# Reshaping a nanobody against an inhibitor I9 domain

The target was the inhibitor I9 domain-containing protein from Conidiobolus coronatus.

Target sequence: MESHGLYIITLKEKKDIQLLEDIKSKVLDSVKNLGGNIVENDHNITAAEAEINNVLFVNLPHDDYDKLLDNPHVETVAPLVVV

Starting nanobody, numbered sequentially along the chain: QVQLQESGGGLVMTGGSLRLSCAVSGRTFSVFAIAWFRQAPGKEREFVSGMLIGVSITYSADSVKDRFTISRDKTKNTVYLQMNSLKPEDTAVYYCAALRLLSPDYSLSPSGMDYWGQGTQVTVSS

A model of the two together, with the target as the first chain:
Amino acid sequence: MESHGLYIITLKEKKDIQLLEDIKSKVLDSVKNLGGNIVENDHNITAAEAEINNVLFVNLPHDDYDKLLDNPHVETVAPLVVV
Amino acid sequence: QVQLQESGGGLVMTGGSLRLSCAVSGRTFSVFAIAWFRQAPGKEREFVSGMLIGVSITYSADSVKDRFTISRDKTKNTVYLQMNSLKPEDTAVYYCAALRLLSPDYSLSPSGMDYWGQGTQVTVSS
Repeated sequence: MESHGLYIITLKEKKDIQLLEDIKSKVLDSVKNLGGNIVENDHNITAAEAEINNVLFVNLPHDDYDKLLDNPHVETVAPLVVV
Repeated sequence: QVQLQESGGGLVMTGGSLRLSCAVSGRTFSVFAIAWFRQAPGKEREFVSGMLIGVSITYSADSVKDRFTISRDKTKNTVYLQMNSLKPEDTAVYYCAALRLLSPDYSLSPSGMDYWGQGTQVTVSS
């Protein structure tokens, strides 16, 4: 069983793109402090992805992922489950 | 509303190859993942391979991971399953399915997917 998994993070701020850039940086610092890392997006953005700017994909340890909710900018943290 | 249409199924000999296509239409902006599942007669639907649309991450069942490759043509809103080195046990109806972004659960499983295609038959003969 892997100690880390992919998590989908939603942010409370949804509209202000410049503020979202600052918030993403702060949330990614929290992810690193929990032993996680960012998942780099290296392919083309769909129209849906361009309209949804408040979502991050990160690797986080399964044991501590819910501590990310202590960051005031984070709305939800949910694992991707592959069966 | 998201609509999915599979194509590319057929009859092939053991060791052969097929490429399945999943055409995605409708509210494509909401799709987080596309995944292929298959169901053989008398068996439950099982995960084959999936792709997260927003990032370059794919997943495949252990039984197919060295033989099947999932890919995407963004210009056509189409996801492909390249199936190589086919075996009789790969015989099934193959379905593509979509998981929407901001779903309550993020599971690449038969119970977790939001939208389903109608399926395409793949038959691998000796």

Every structure and binding effect here was computed, not measured.

## CDR1 and the target's strands

Round 1 swapped Phe32 to Leu in the binder's CDR1, and predicted affinity increased. Like the ring it replaced, the leucine rested against target Ile8 and Phe57. New contacts appeared elsewhere: binder Phe29 reached target Glu51, binder Leu52 met target Phe57, and binder Ile53 met target Glu49. A smaller side chain that was still hydrophobic may have let the surrounding loops settle closer. This design became the reference, the one to beat in subsequent comparisons.

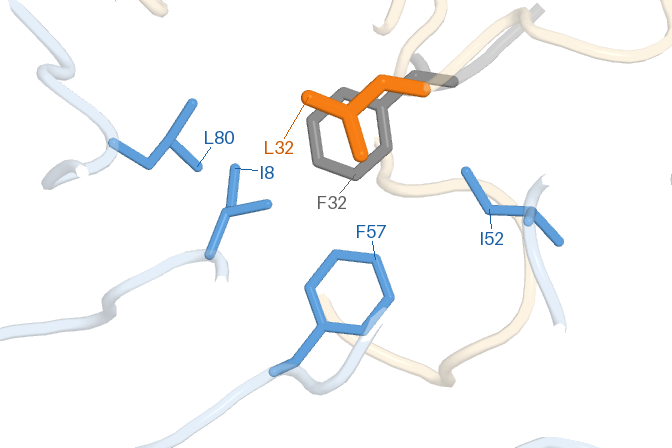
Phe32 to Leu, with the old side chain in gray, the new one in orange, and target Ile8, Ile52, Phe57 and Leu80 in blue. Here and below, any dashes link polar atoms that lie close in one sampled model; the description keeps to bonds found in a majority of the models.

Round 2 combined Phe29 to Leu in CDR1, Leu52 to Glu in CDR2 and Leu108 to Met in CDR3, and was predicted to weaken binding sharply. The variant could not be placed reliably on the target. In the reference, binder Leu52 lay against target Phe57 and Leu80, and binder Leu108 against target Leu80 and Val82. Burying a glutamate among hydrophobic residues is costly, which made it a likely culprit, though the other swaps may have contributed.

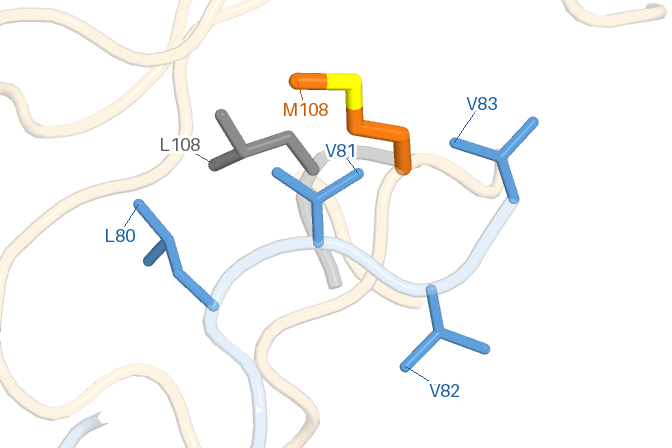
Leu108 to Met beside target Leu80, Val81, Val82 and Val83.

In round 3, Thr28 to Arg and Leu32 to Trp in CDR1, with Ile53 to Thr in CDR2, were predicted to be severely damaging. No trustworthy complex emerged, and the reference stayed. Since leucine had outperformed phenylalanine beside target Ile8 and Phe57, tryptophan was plausibly too bulky there. Its effect could not be separated from those of the swaps near target Ala48 and Glu49.

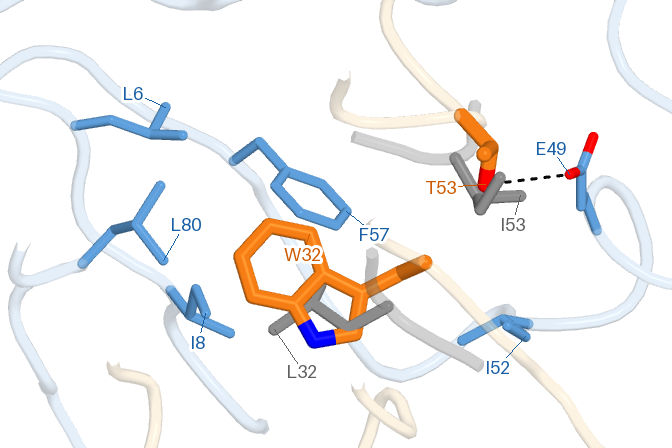
Leu32 to Trp and Ile53 to Thr, with target Ile8, Glu49, Ile52 and Phe57.

## CDR2 and CDR3 around target Ile52 and Val55

Round 4 brought Gly54 to Met in CDR2, plus Leu102 to Phe and Pro104 to Glu in CDR3. Together they were predicted to strengthen binding. Binder Met54 kept the glycine's backbone hydrogen bond to target Asp42 and added a flexible, nonpolar side chain against target Ile52 and Phe57. Binder Phe102 reached target Thr10 and Val55, where leucine had found no steady partner. Binder Glu104 gave up the proline's contact with target Thr76 and only grazed Ala78.

Binder Lys74 also traded a salt bridge with target Asp42 for contact with Ile45. Covering more hydrophobic surface probably outweighed such losses, although no swap was tested alone. All three went into the new reference.

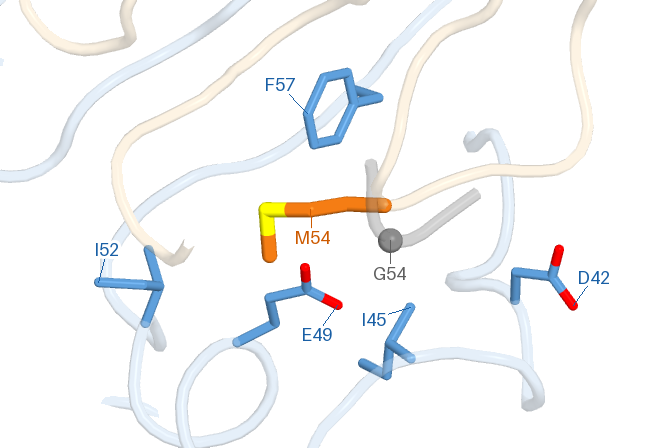
Gly54 to Met among target Asp42, Ile45, Glu49, Ile52 and Phe57.

Round 5 tried Phe29 to Ile in CDR1 with Phe102 to Tyr and Ser107 to Asn in CDR3, and predicted affinity was essentially unchanged. The isoleucine kept contact with target Ala48 and added Ile52. The tyrosine stayed on target Thr10 and Val55 while hydrogen bonding to Asn54, and the asparagine leaned on target Val81. The extra contacts brought no clear benefit, perhaps partly because a new hydrogen bond often just replaces one with water. The swaps were not kept.

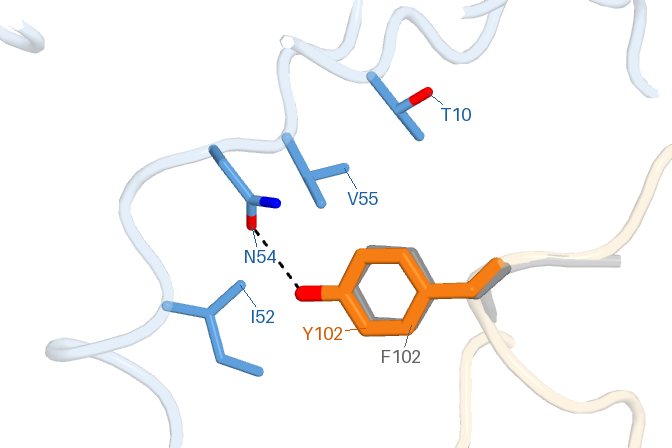
Phe102 to Tyr beside target Thr10, Ile52, Asn54 and Val55.

## CDR3 along the target's C-terminal strand

Round 6 changed Leu99 to Asp, Tyr106 to Asp and Ser109 to Phe, all in CDR3. Predicted affinity decreased steeply, with no dependable bound arrangement. In the reference, binder Tyr106 covered target Ile8, Ala78 and Leu80 while its backbone hydrogen bonded to Val81. The other two positions only brushed the target. Removing that ring and bringing negative charges toward a nonpolar patch probably undermined the interface.

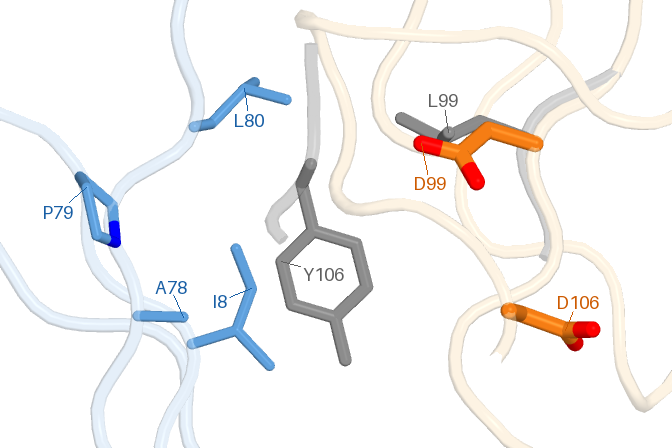
Tyr106 to Asp and Leu99 to Asp, laid onto the reference pose near target Ile8, Ala78, Pro79 and Leu80.

Tyr59 to Phe in CDR2, with Tyr106 to Asn and Ser109 to Trp in CDR3, made up round 7, which was predicted to be highly damaging. Again the binder had no convincing placement. Asparagine is neutral, so this result could reflect the loss of the ring at 106 even without an added charge. However, both rounds also put a large aromatic at binder position 109, near target Val83, leaving the blame uncertain. Neither set was carried forward.

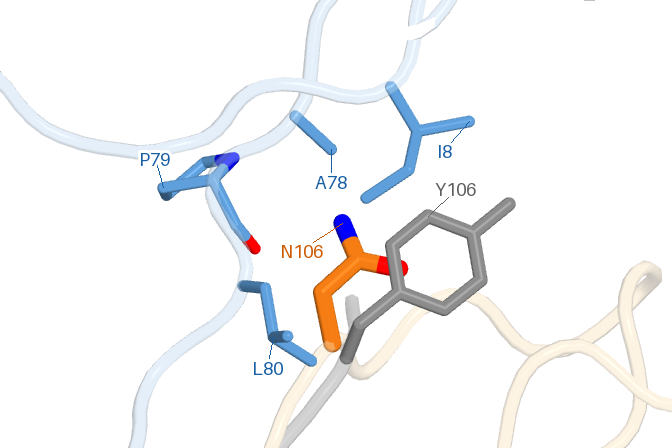
Tyr106 to Asn, overlaid on the reference pose with target Ile8, Ala78, Pro79 and Leu80.

## The surface from target Val39 to Val83

Round 8 altered CDR2 with Leu52 to Arg, Met54 to His and Ile57 to Phe, and was predicted to weaken binding greatly. With no reliable complex, only the old contacts offered clues. Binder Leu52 had nestled among target Leu6, Phe57 and Leu80, an unlikely home for a long, charged arginine. The histidine may also have suited target Ile52 and Phe57 less well than methionine, and the phenylalanine added bulk near target Val39.

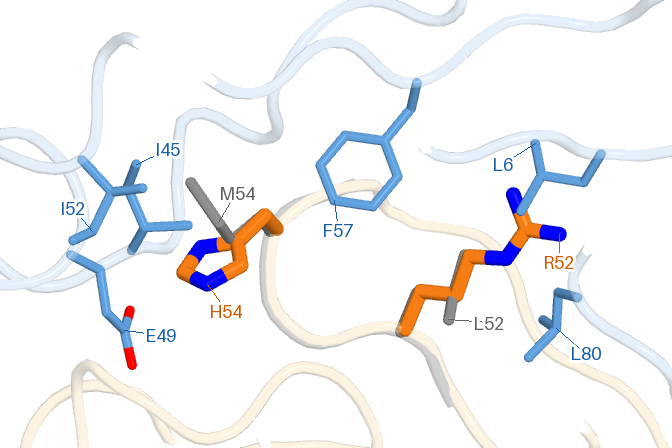
Leu52 to Arg and Met54 to His, placed on the reference pose near target Leu6, Ile52, Phe57 and Leu80.

Round 9 stayed in CDR2 with Ile53 to Leu, Val55 to Lys and Tyr59 to Glu, and predicted affinity decreased. The lysine preserved the valine's contacts with target Val39 and Phe57 and added hydrogen bonds to Asn41 and the Val39 backbone. The leucine remained peripheral. Meanwhile, binder position 59 lost target Leu80, and binder Met54 lost its backbone bond to target Asp42. Those losses apparently mattered more than the new polar bonds, and the reference stood.

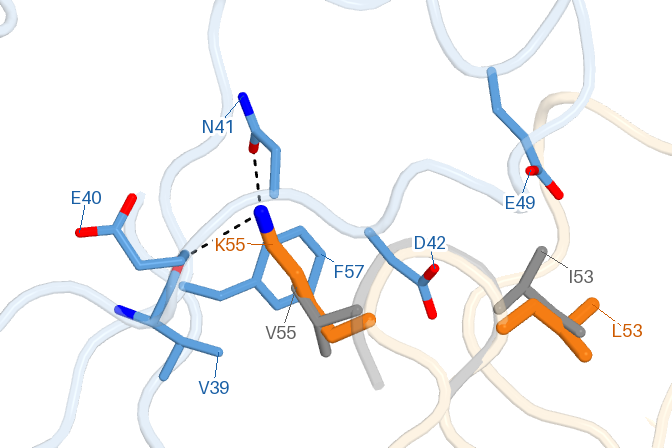
Val55 to Lys and Ile53 to Leu, with target Val39, Glu40, Asn41, Asp42, Glu49 and Phe57.

In round 10, the lone CDR3 swap Leu108 to His was predicted to be severely damaging, and the variant found no credible position on the target. The leucine had lain against target Leu80 and Val82 while its backbone paired with Val81. Histidine has the same backbone, so the likely problem was its flat, polar ring fitting poorly against those aliphatic side chains.

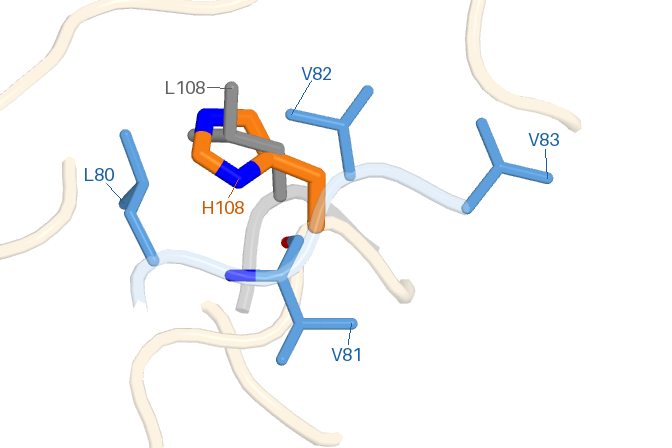
Leu108 to His alongside target Leu80, Val81, Val82 and Val83.

Round 11 made Thr28 to Ile, Leu52 to Lys and Phe102 to Val, one swap in each CDR. Predicted affinity decreased dramatically, and no bound structure could be trusted. Binder Thr28 had lacked a steady contact, while binder Phe102 had touched target Thr10 and Val55. Suspicion fell mainly on the lysine: glutamate, arginine and lysine at binder position 52 had each accompanied a collapse, though always alongside other swaps.

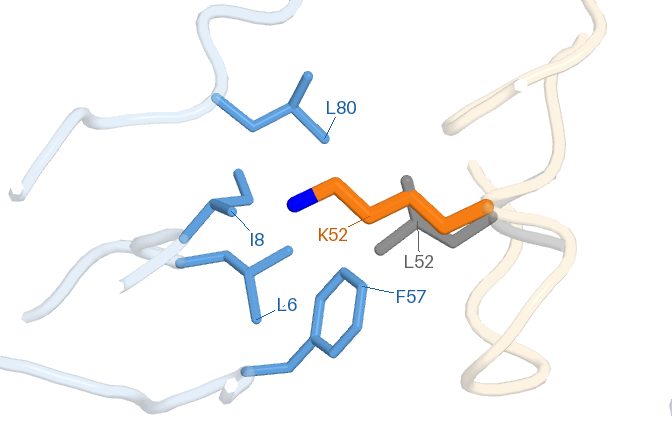
Leu52 to Lys, superimposed on the reference pose with target Leu6, Ile8, Phe57 and Leu80.

Round 12 tested Tyr59 to Val in CDR2 by itself, and it was predicted to weaken binding. Tyrosine had spanned target Leu80 and Val82, whereas valine reached only Val82, as glutamate had in round 9. Being hydrophobic was evidently not enough, and the position seemed to need the ring's reach. The reference kept its tyrosine.

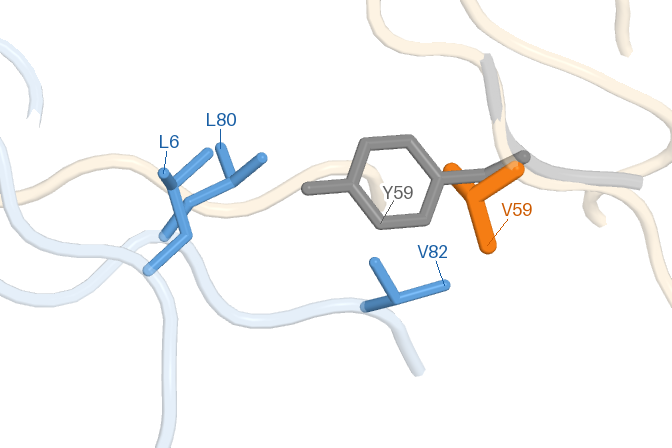
Tyr59 to Val near target Leu6, Leu80 and Val82.

Ser109 to Lys, the CDR3 swap of round 13, was predicted to be tolerated, with no real gain. The longer side chain lay along target Val83, which serine had only skimmed. Binder Ser107 gained contact with target Val81, while framework Phe47 lost target Val82. This end of the site seemed open enough to accommodate a charge, but the swap was not adopted.

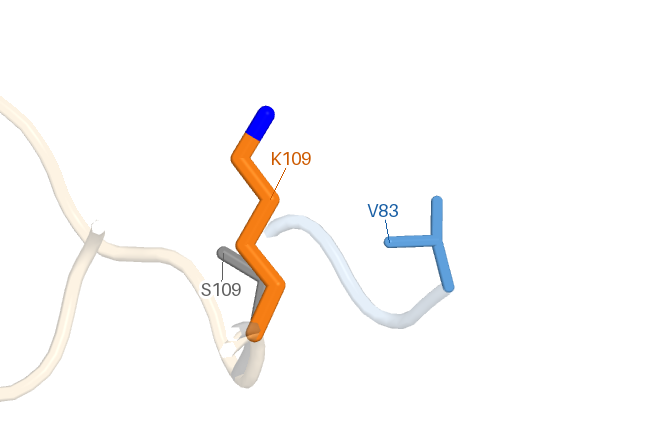
Ser109 to Lys next to target Val83.

## The loops facing target Glu49 and Ala78 to Val82

Round 14 joined Met54 to Phe in CDR2 with Phe102 to Gly and Glu104 to Gly in CDR3. Predicted affinity held about level, so the reference remained. Binder Phe54 retained the backbone bond to target Asp42 and the contacts with Ile52 and Phe57, and also reached Glu49. Binder Gly102 lost target Thr10 and Val55, while Gly104 still grazed target Ala78. Either the ring at 102 contributed little, or the new ring at 54 compensated for its removal.

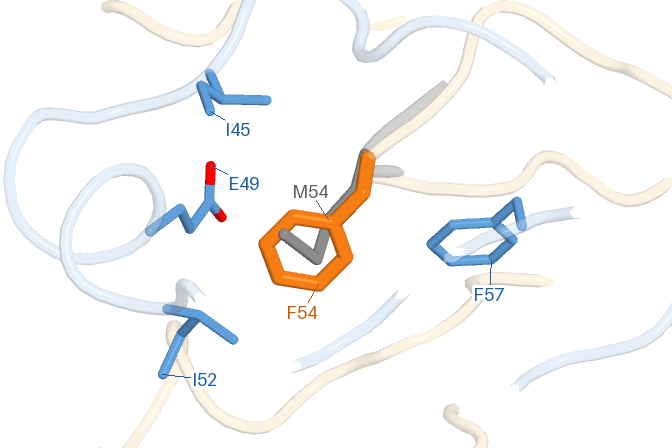
Met54 to Phe among target Ile45, Glu49, Ile52 and Phe57.

In round 15, Tyr59 to Ser in CDR2, with Leu99 to Ile and Ser107 to Asn in CDR3, was predicted to weaken binding substantially. The serine touched target Val82 but not Leu80, and the isoleucine lost the light contact that binder Leu99 had made with that same Leu80. The asparagine met target Val81, as in the tolerated set of round 5. Uncovering target Leu80 was therefore the likelier cause, and the swaps were dropped.

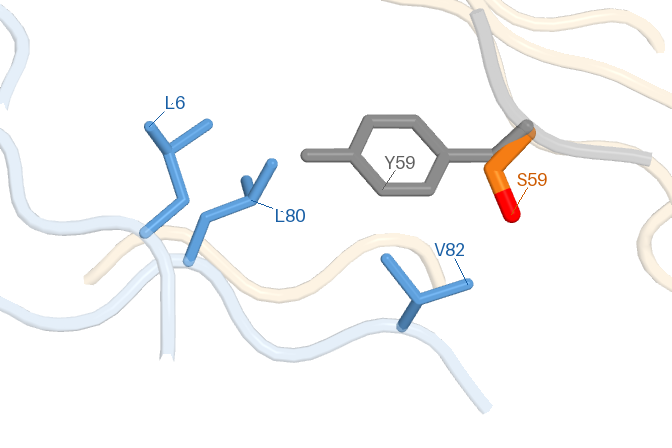
Tyr59 to Ser with target Leu6, Leu80 and Val82.

Round 16 introduced Val31 to Leu in CDR1, Ile53 to Leu in CDR2 and Ser103 to Gln in CDR3, a combination predicted to be advantageous. Their own contacts did little to explain it: binder Leu31 had no steady partner, Leu53 still skimmed target Ile45 and Glu49, and binder Gln103 just reached target Ala78.

Elsewhere, binder Asp105 settled against target Pro79, and binder Tyr106 gained a backbone hydrogen bond to that proline. Binder Leu52 and Leu101 lost touch with target Leu6 and Val55, respectively. The swaps may have acted indirectly, aligning CDR3 better along the target's strand. This variant became the reference.

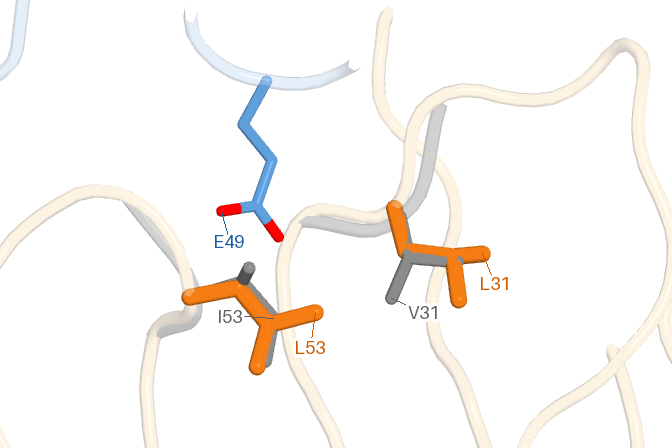
Ile53 to Leu and Val31 to Leu, shown with target Glu49.

## The whole interface

The round 16 design was the best overall, with far higher predicted affinity than the start and a confidently modelled interface. It carried Val31 to Leu, Phe32 to Leu, Ile53 to Leu, Gly54 to Met, Leu102 to Phe, Ser103 to Gln and Pro104 to Glu.

Final sequence: QVQLQESGGGLVMTGGSLRLSCAVSGRTFSLLAIAWFRQAPGKEREFVSGMLLMVSITYSADSVKDRFTISRDKTKNTVYLQMNSLKPEDTAVYYCAALRLFQEDYSLSPSGMDYWGQGTQVTVSS

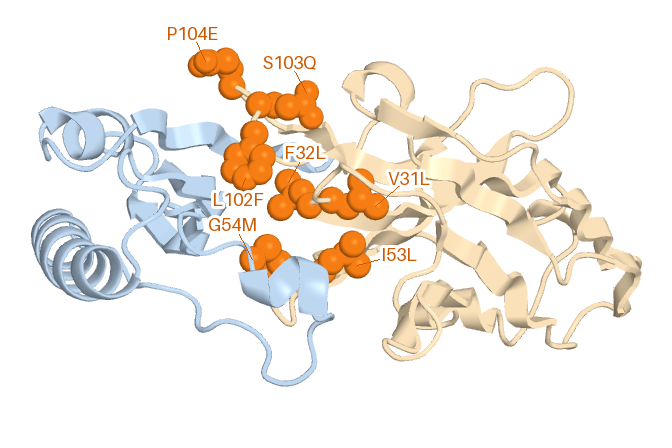
The final complex, with the target in pale blue, the binder in pale orange and side chains that differ from the start as orange spheres.

The predictions favored a binder that covered target Ile8, Phe57, Leu80 and Val82 with hydrophobic side chains and paired its backbone with target Asp42, Pro79 and Val81. On the binder, single swaps supported leucine over phenylalanine at 32, tyrosine's reach at 59 and leucine over histidine at 108. Combined swaps suggested, less firmly, a leucine at 52, a sizeable nonpolar residue such as methionine or phenylalanine at 54, and a tyrosine at 106. Positions 102 and 104 appeared more forgiving, and 109 accepted lysine.

The predictions argued against charge at binder position 52, extra bulk at 32, short side chains at 59, small polar ones at 106 and a polar ring at 108. They favored keeping the target's hydrophobic strands covered over adding side-chain hydrogen bonds around the rim.